Scientist: How does a binder cover exposed hydrophobic side chains when charged and polar groups lie all around them? That is the problem at this mostly helical site on a YbaB/EbfC family nucleoid-associated protein from unclassified Candidatus Peregrinibacteria.

The target is: MSVHMGLFDKAKNVYSIQKQAKAIKNELKKIHIEAESDGMKITMSGEQDFIECALTDELWTELTSSPYGKKKLGELFVKVAQKAVKKAQEIGSAKMKNIWGQLGG

The starting nanobody is: QVQLQESGGGLVEAGGSLRLSCLGSGLTFRNGFMGWFRQAPGKEREFVASIDLYDGDTNYADSVKGRFTISRDNAKNTVYLQMSSLKPEDTAVYYCAGFLIKELFVWGQGTQVTVSS

Predicted complex (target, then binder):
């Protein structure tokens, strides 16, 4: 008997699969990922929602004392945000693979 | 709201090939798993194949290994099942399913595949 023992082996029990998926998503909501560069820190959830963007006083002083401060702020945000997204994607994939592997998939 | 829609089912002779598609709407394929299940007359729904949308990692039921290939095109929000060397026992309704990072587990409506001898 080579029946699959994973999450999808319970396909006829849709409610059980949905409950497990909801538990995993609730766990991902609790995970906070931080990415930081050059005085900017962005916090993101494991579900890849942005939570916070924080600047150090030093960065703020640098930005507000430069005629190019607005451009630097925008460029820095894109850099740090992309870093945060990549980390969140990696953590999310690893988490879901672990659960998938436990279910024999 | 998230919806999955299968297509590509039909009648095919034993030994033949068929390609199923699953189009997602109301979602973006980034992280999660997409897969295919099937249900033959008088049988319970069973796992066929899955793919990790992030890195492309695949898994297959023993009964289809070497004959079926799952793939995805994240830009098109579409997952494919290439079925080859089809047998009468592959006859079933094929369902697309998704376990996505921001959504609950999602099912499609199913597409009939009939393999004649």
């Amino acid at each position: 008997m080579s029946v699959h023992m994973g999450l999808f082996d319970k396909a006829k029990n849709v409610y059980s699969i949905q409950k497990q998926a909801k538990a995993i998503k609730n766990e991902l909501k609790k995970i906070h990922i931080e990415a930081e560069s050059d005085g900017m820190k962005i916090t993101m959830s494991g579900e890849q929602d942005f939570i916070e963007c924080a600047l150090t006083d030093e960065l703020w002083t640098e930005l507000t004392s430069s005629p190019y401060g607005k451009k630097k702020l925008g460029e820095l945000f894109v850099k740090v945000a992309q870093k945060a997204v990549k980390k969140a994607q990696e953590i999310g994939s690893a988490k879901m693979k672990n659960i998938w592997g436990q279910l024999g998939g | 709201q998230v919806q999955l829609q299968e297509s590509g089912g039909g009648l095919v002779e034993a030994g033949g090939s068929l390609r199923l598609s699953c189009l997602g709407s109301g979602l973006t394929f980034r992280n999660g798993f997409m897969g295919w299940f099937r249900q033959a007359p008088g049988k319970e729904r069973e796992f066929v194949a899955s793919i990790d949308l992030y890195d492309g990692d695949t898994n297959y039921a023993d009964s289809v290994k070497g004959r079926f290939t799952i793939s995805r095109d994240n830009a098109k929000n579409t997952v494919y099942l290439q079925m080859s060397s089809l047998k009468p026992e592959d006859t079933a309704v094929y369902y697309c399913a998704g376990f996505l990072i921001k959504e609950l587990f999602v099912w499609g409506q199913g597409t009939q595949v009939t393999v004649s001898s």

Colleague: The structures and binding outcomes here are all predictions, with no experimental measurements behind them. Numbering runs sequentially along each chain, without an antibody scheme. At the start, binder Phe33 and Phe99 both lie against target Met96, while binder Asp52, Asp55 and Asp57 form salt bridges with target Lys97. Each variant is compared with the working design, the best so far.

Scientist: Does binding survive changing binder isoleucine 101 to tyrosine?

Colleague: No, it is predicted to weaken. Ile101, in the CDR3 loop, rests on target Met96 and makes a backbone hydrogen bond to target Lys25. The variant has no reliable modelled pose, so crowding by the larger ring is only a guess. Isoleucine stays.

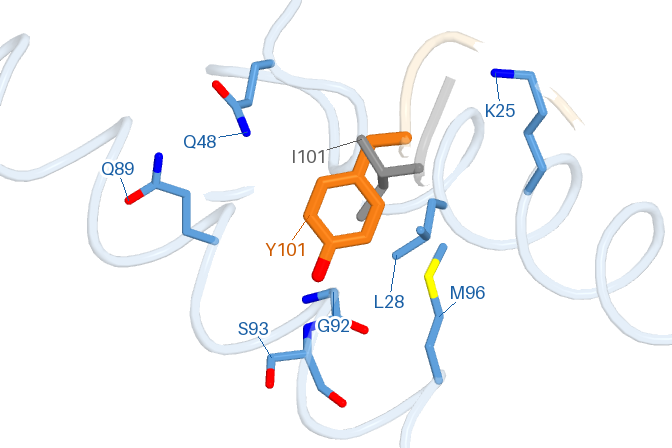
Isoleucine 101 to tyrosine, with the old side chain gray, the new one orange, and target residues including Lys25 and Met96 blue. Here and below, any dashes link polar atoms that lie close in one sampled model; the text follows the consensus of the predictions, so the two can differ.

Scientist: Can the tyrosine 54 to glycine variant out-bind the working design?

Colleague: No, it is predicted to fall short. Tyr54, in CDR2, lies across target Gln89, Glu90 and Ser93. Glycine has no side chain to cover that stretch of helix, a plausible cost, though the variant's placement is too uncertain to read contacts from.

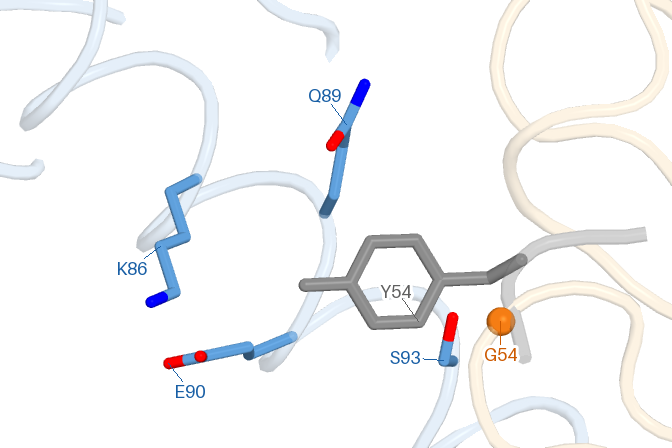
Tyrosine 54 to glycine, beside target Gln89, Glu90 and Ser93.

Scientist: Is phenylalanine 33 to tryptophan, in CDR1, an improvement or a regression?

Colleague: A predicted improvement, and it is carried forward. Phe33 touches target Met96, Lys97 and Trp100, and tryptophan keeps the two hydrophobic partners. Binder Asn59 also reaches target Trp100, while binder Ile101 leaves target Met96. The larger ring may rearrange the packing favorably, but the contacts give no clear cause.

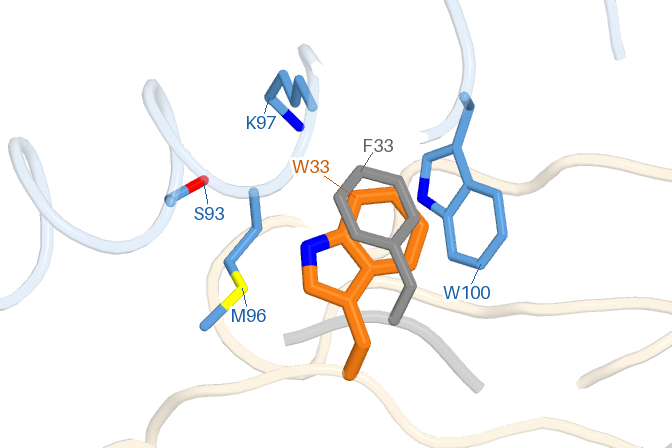
Phenylalanine 33 to tryptophan, beside target Met96, Lys97 and Trp100.

Scientist: Quick check on phenylalanine 99 to leucine: gain, loss, or wash?

Colleague: A predicted wash, so phenylalanine stays. In CDR3, it contacts target Ala21 and Met96. Leucine keeps both and adds target Lys25, suggesting that a hydrophobic side chain can serve here without being aromatic.

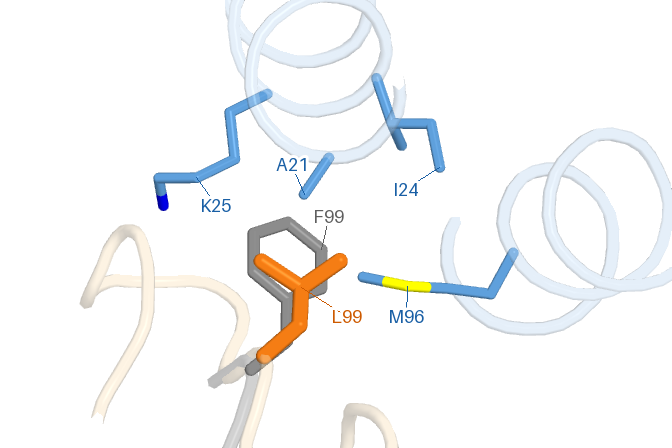
Phenylalanine 99 to leucine, among target Ala21, Lys25 and Met96.

Scientist: Does binding come through serine 50 to arginine intact?

Colleague: No, modelled binding weakens. Either residue at this CDR2 position touches target Trp100, but with arginine, binder Asn59 loses its contact with that ring. A long, charged side chain may disturb its neighbors where a small one fits.

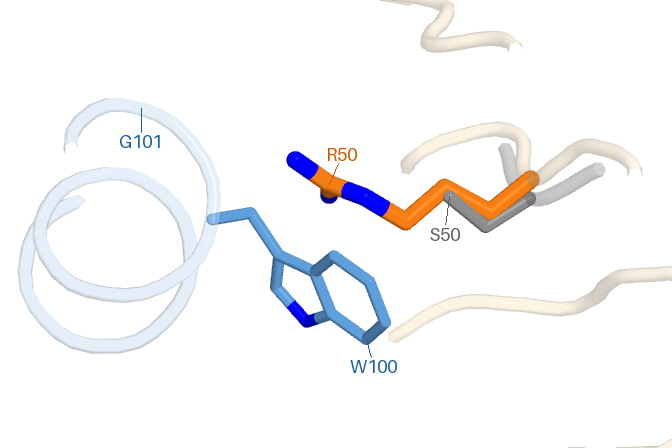
Serine 50 to arginine, near target Trp100 and Gly101.

Scientist: Can leucine 104 to aspartate beat the working design?

Colleague: Yes, it is predicted to, and the change is kept. Leu104, in CDR3, lies against target Lys22 and Lys25. Aspartate only grazes the latter, and binder Phe105 loses target Ile17. A negative charge may suit those lysines better despite the reduced contact, although no salt bridge appears.

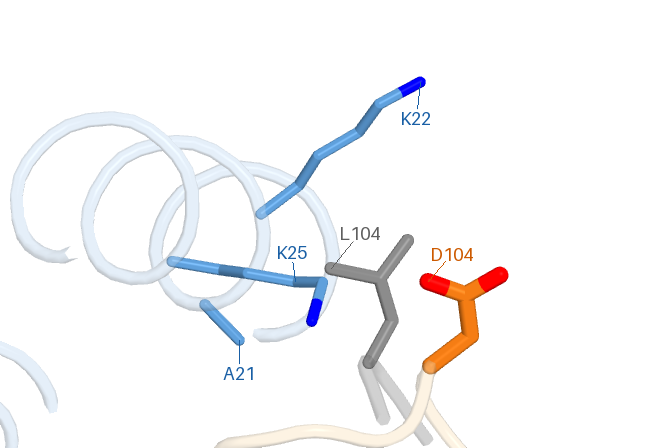
Leucine 104 to aspartate, near target Lys22 and Lys25.

Scientist: Take aspartate 104 to asparagine together with phenylalanine 105 to leucine. Improvement or regression?

Colleague: A predicted regression. Asn104 gives up the charge and the faint contact with target Lys25. Leu105 keeps phenylalanine's contact with target Gln18 and adds target Ile17 and Ala21. Other contacts form too, but binder Phe37 leaves target Val14, and binder Tyr54 loses a hydrogen bond to target Glu90. Neither change can be blamed alone, and neither is kept.

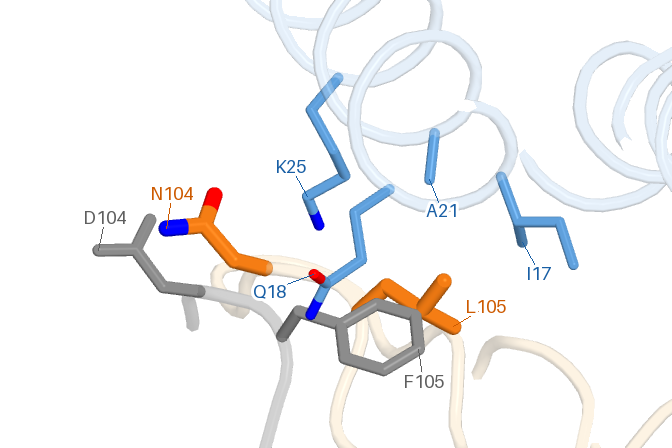
Aspartate 104 to asparagine and phenylalanine 105 to leucine, with target Ile17, Gln18, Ala21 and Lys25.

Scientist: Isoleucine 101 to proline: gain, loss, or wash?

Colleague: A wash in the predictions. Ile101 now contacts target Leu28, Glu47 and Met96, with its backbone bonded to target Lys25. Proline, which lacks a backbone NH, touches target Gln48 instead. New backbone hydrogen bonds, from binder Leu100 to target Lys25 and binder Lys102 to target Glu47, may compensate. Isoleucine remains.

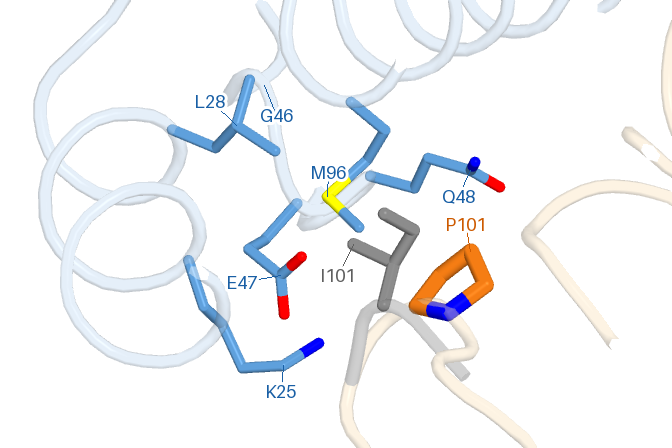
Isoleucine 101 to proline, among target Lys25, Glu47 and Gln48.

Scientist: Does binding hold up with tyrosine 54 to methionine?

Colleague: No, it is expected to weaken. Methionine retains target Gln89 but loses target Ser93 and Glu90, including the hydrogen bond to the glutamate. Binder Phe105 gains target Ile17 and Ala21, apparently not enough to compensate. Together with the glycine result, this suggests that the broad tyrosine ring suits this helix face.

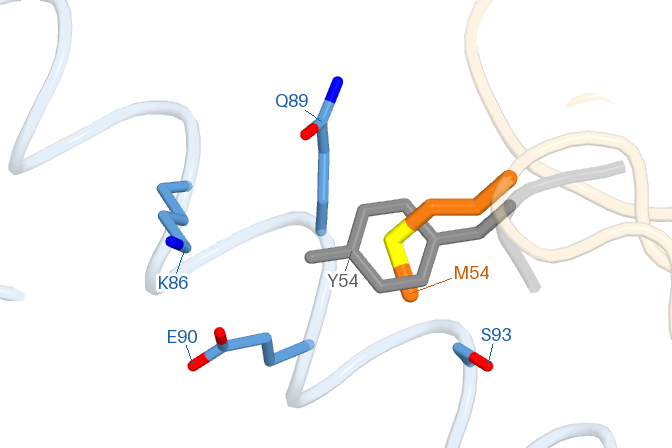
Tyrosine 54 to methionine, beside target Gln89, Glu90 and Ser93.

Scientist: Can the phenylalanine 99 to isoleucine variant out-bind the working design?

Colleague: No, the prediction is a tie, so it is set aside. The side chain keeps target Met96 and trades target Ala21 and Lys25 for target Ile99 and Trp100. As with leucine, the hydrophobic patch seems to accept a different shape.

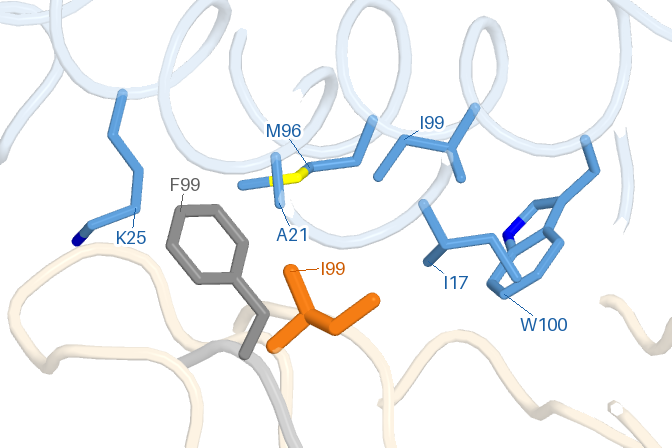
Phenylalanine 99 to isoleucine, among target Ala21, Met96, Ile99 and Trp100.

Scientist: Is asparagine 31 to glycine an improvement or a regression?

Colleague: Neither, as computed binding is on par. Asn31, in CDR1, hydrogen bonds to target Gln48 and rests against target Gln89. Glycine only brushes the latter, but binder Arg30 gains a backbone hydrogen bond to target Gln48, perhaps replacing the lost one. Asparagine stays.

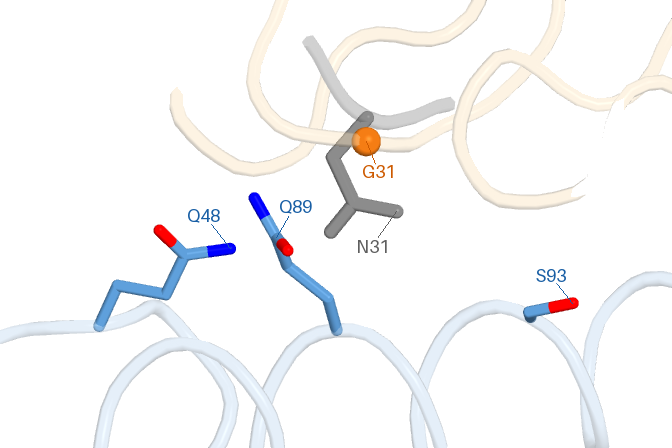
Asparagine 31 to glycine, near target Gln48 and Gln89.

Scientist: And isoleucine 101 to valine: gain, loss, or wash?

Colleague: A computed wash, leaving the working design as it is. The shorter valine keeps target Glu47, which binder Lys102 now also touches, but loses target Leu28, Met96 and the backbone bond to Lys25. As with proline, those contacts look dispensable.

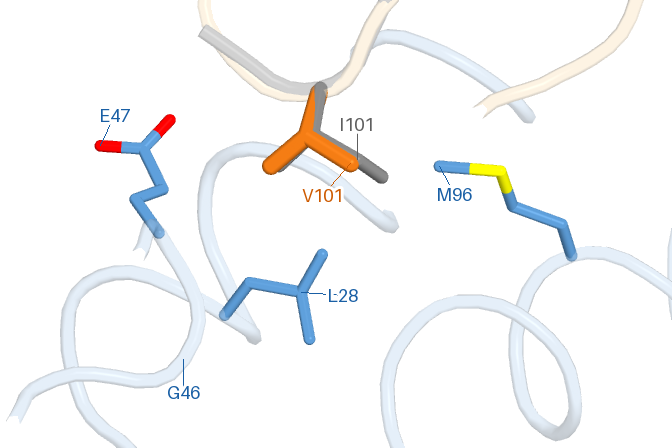
Isoleucine 101 to valine, among target Leu28, Glu47 and Met96.

Scientist: Does binding survive tryptophan 33 to glutamine combined with phenylalanine 105 to histidine?

Colleague: Yes, and it is predicted to improve greatly, so both are carried forward. Trp33 touches target Ile17, Met96 and Trp100. Gln33 lies against target Met96, Ile99 and Trp100, and hydrogen bonds to that tryptophan. His105 keeps phenylalanine's contact with target Gln18 and adds a hydrogen bond to it.

Elsewhere, binder Asn31 gains a hydrogen bond to the backbone of target Gln89, and binder Asp52 and Asp57 settle against target Lys97, while binder Asn59 and Phe99 lose some packing. Both new side chains plausibly help by satisfying polar groups they cover, but their shares of the gain cannot be separated.

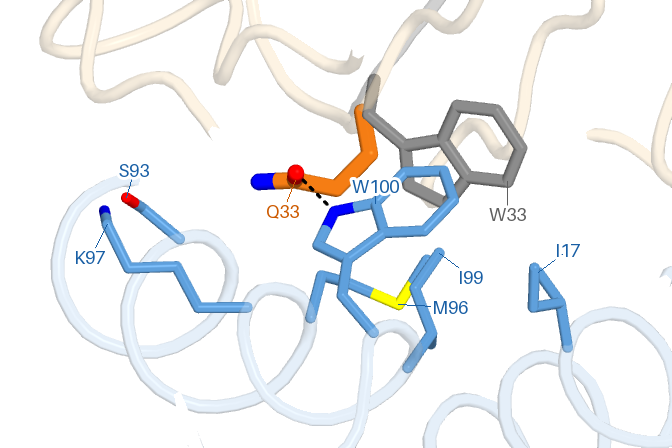
Tryptophan 33 to glutamine, among target Met96, Ile99 and Trp100.

Scientist: Can glutamate 103 to aspartate do better than this working design?

Colleague: No, they are predicted to tie, and glutamate stays. This CDR3 residue hydrogen bonds to target Lys25 through its backbone in both cases. That bond and the charge persist, which may be why shortening the side chain matters little.

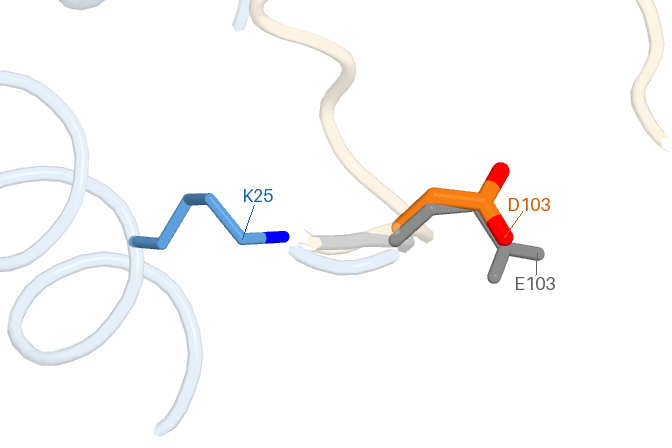
Glutamate 103 to aspartate, beside target Lys25.

Scientist: Is asparagine 31 to serine a step forward or back?

Colleague: A predicted step back. Serine still touches target Gln89 but loses the hydrogen bonds to its backbone and to target Gln48. Binder Asp52 and Asp57 also lose packing against target Lys97. Glycine's tie comes in an earlier working design, with less bonding to lose and binder Arg30 stepping in, which may explain the difference.

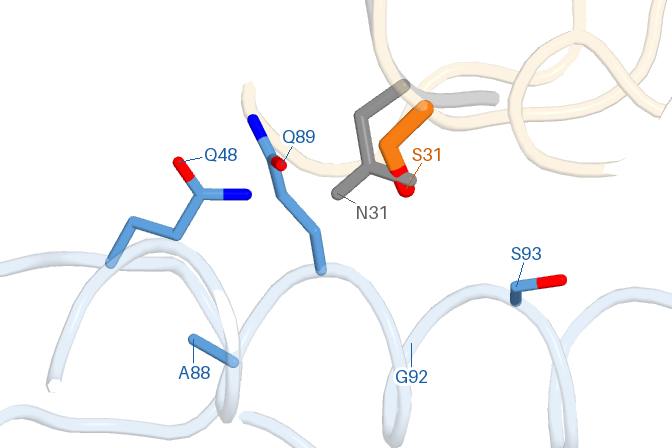
Asparagine 31 to serine, near target Gln48 and Gln89.

Scientist: Aspartate 55 to tryptophan with isoleucine 101 to valine: gain, loss, or wash?

Colleague: A predicted loss. In CDR2, Trp55 spreads over target Glu90, Ser93 and Lys97 but forfeits aspartate's salt bridge to that lysine. Val101 trades target Glu47 and Met96 for target Leu28 and a backbone bond to Lys25. Binder Asp52 also loses its hydrogen bond to target Ser93, and binder Lys102 its salt bridge with target Asp49. Valine's earlier tie casts suspicion on the tryptophan, though the background differs.

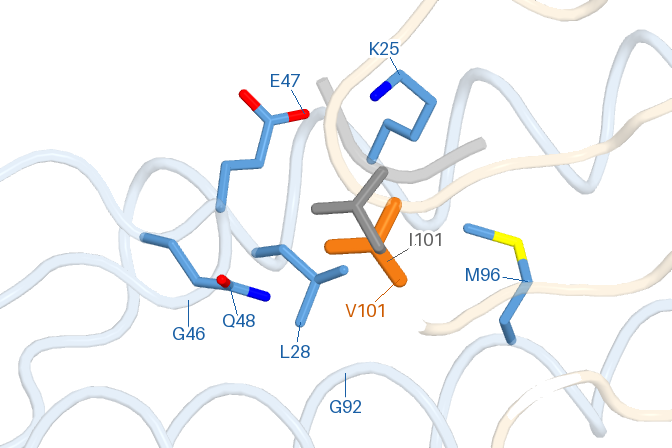
Isoleucine 101 to valine, with target Lys25, Leu28, Glu47, Gly92 and Met96.

Scientist: Which design comes out best overall?

Colleague: The one with Gln33, Asp104 and His105. It is predicted to bind far better than the start, and its interface is modelled with confidence.

Its sequence is: QVQLQESGGGLVEAGGSLRLSCLGSGLTFRNGQMGWFRQAPGKEREFVASIDLYDGDTNYADSVKGRFTISRDNAKNTVYLQMSSLKPEDTAVYYCAGFLIKEDHVWGQGTQVTVSS

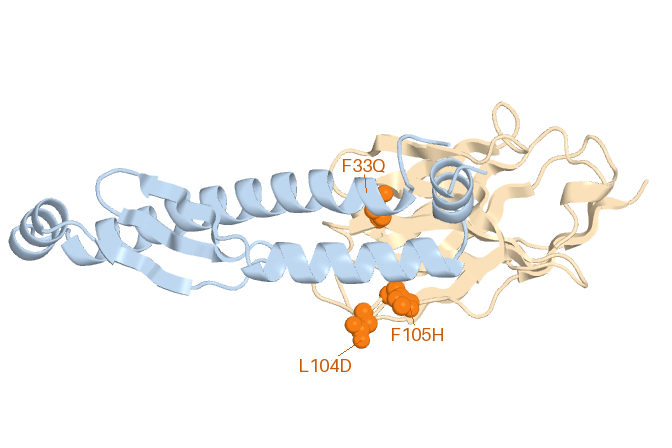
The whole final complex, with the target pale blue, the binder pale orange, and side chains that differ from the start as orange spheres.

Scientist: So what does this target want from a binder?

Colleague: The predictions favor side chains that both pack and hydrogen bond: binder Gln33 and His105, as a pair, at target Trp100 and Gln18, binder Tyr54 at target Glu90, and binder Asn31 at target Gln48 and Gln89. They also favor negative charge near lysines, with binder Asp52 and Asp55 at target Lys97 and binder Asp104 near target Lys25.

On the binder, position 99 accepts several hydrophobic shapes, 101 accepts compact nonpolar residues, and 103 takes either acid. The predictions argue against arginine at 50, tyrosine at 101, glycine or methionine at 54, serine at 31 and, less certainly, tryptophan at 55. Matching the target's polar groups appears to count for more than simply adding contact.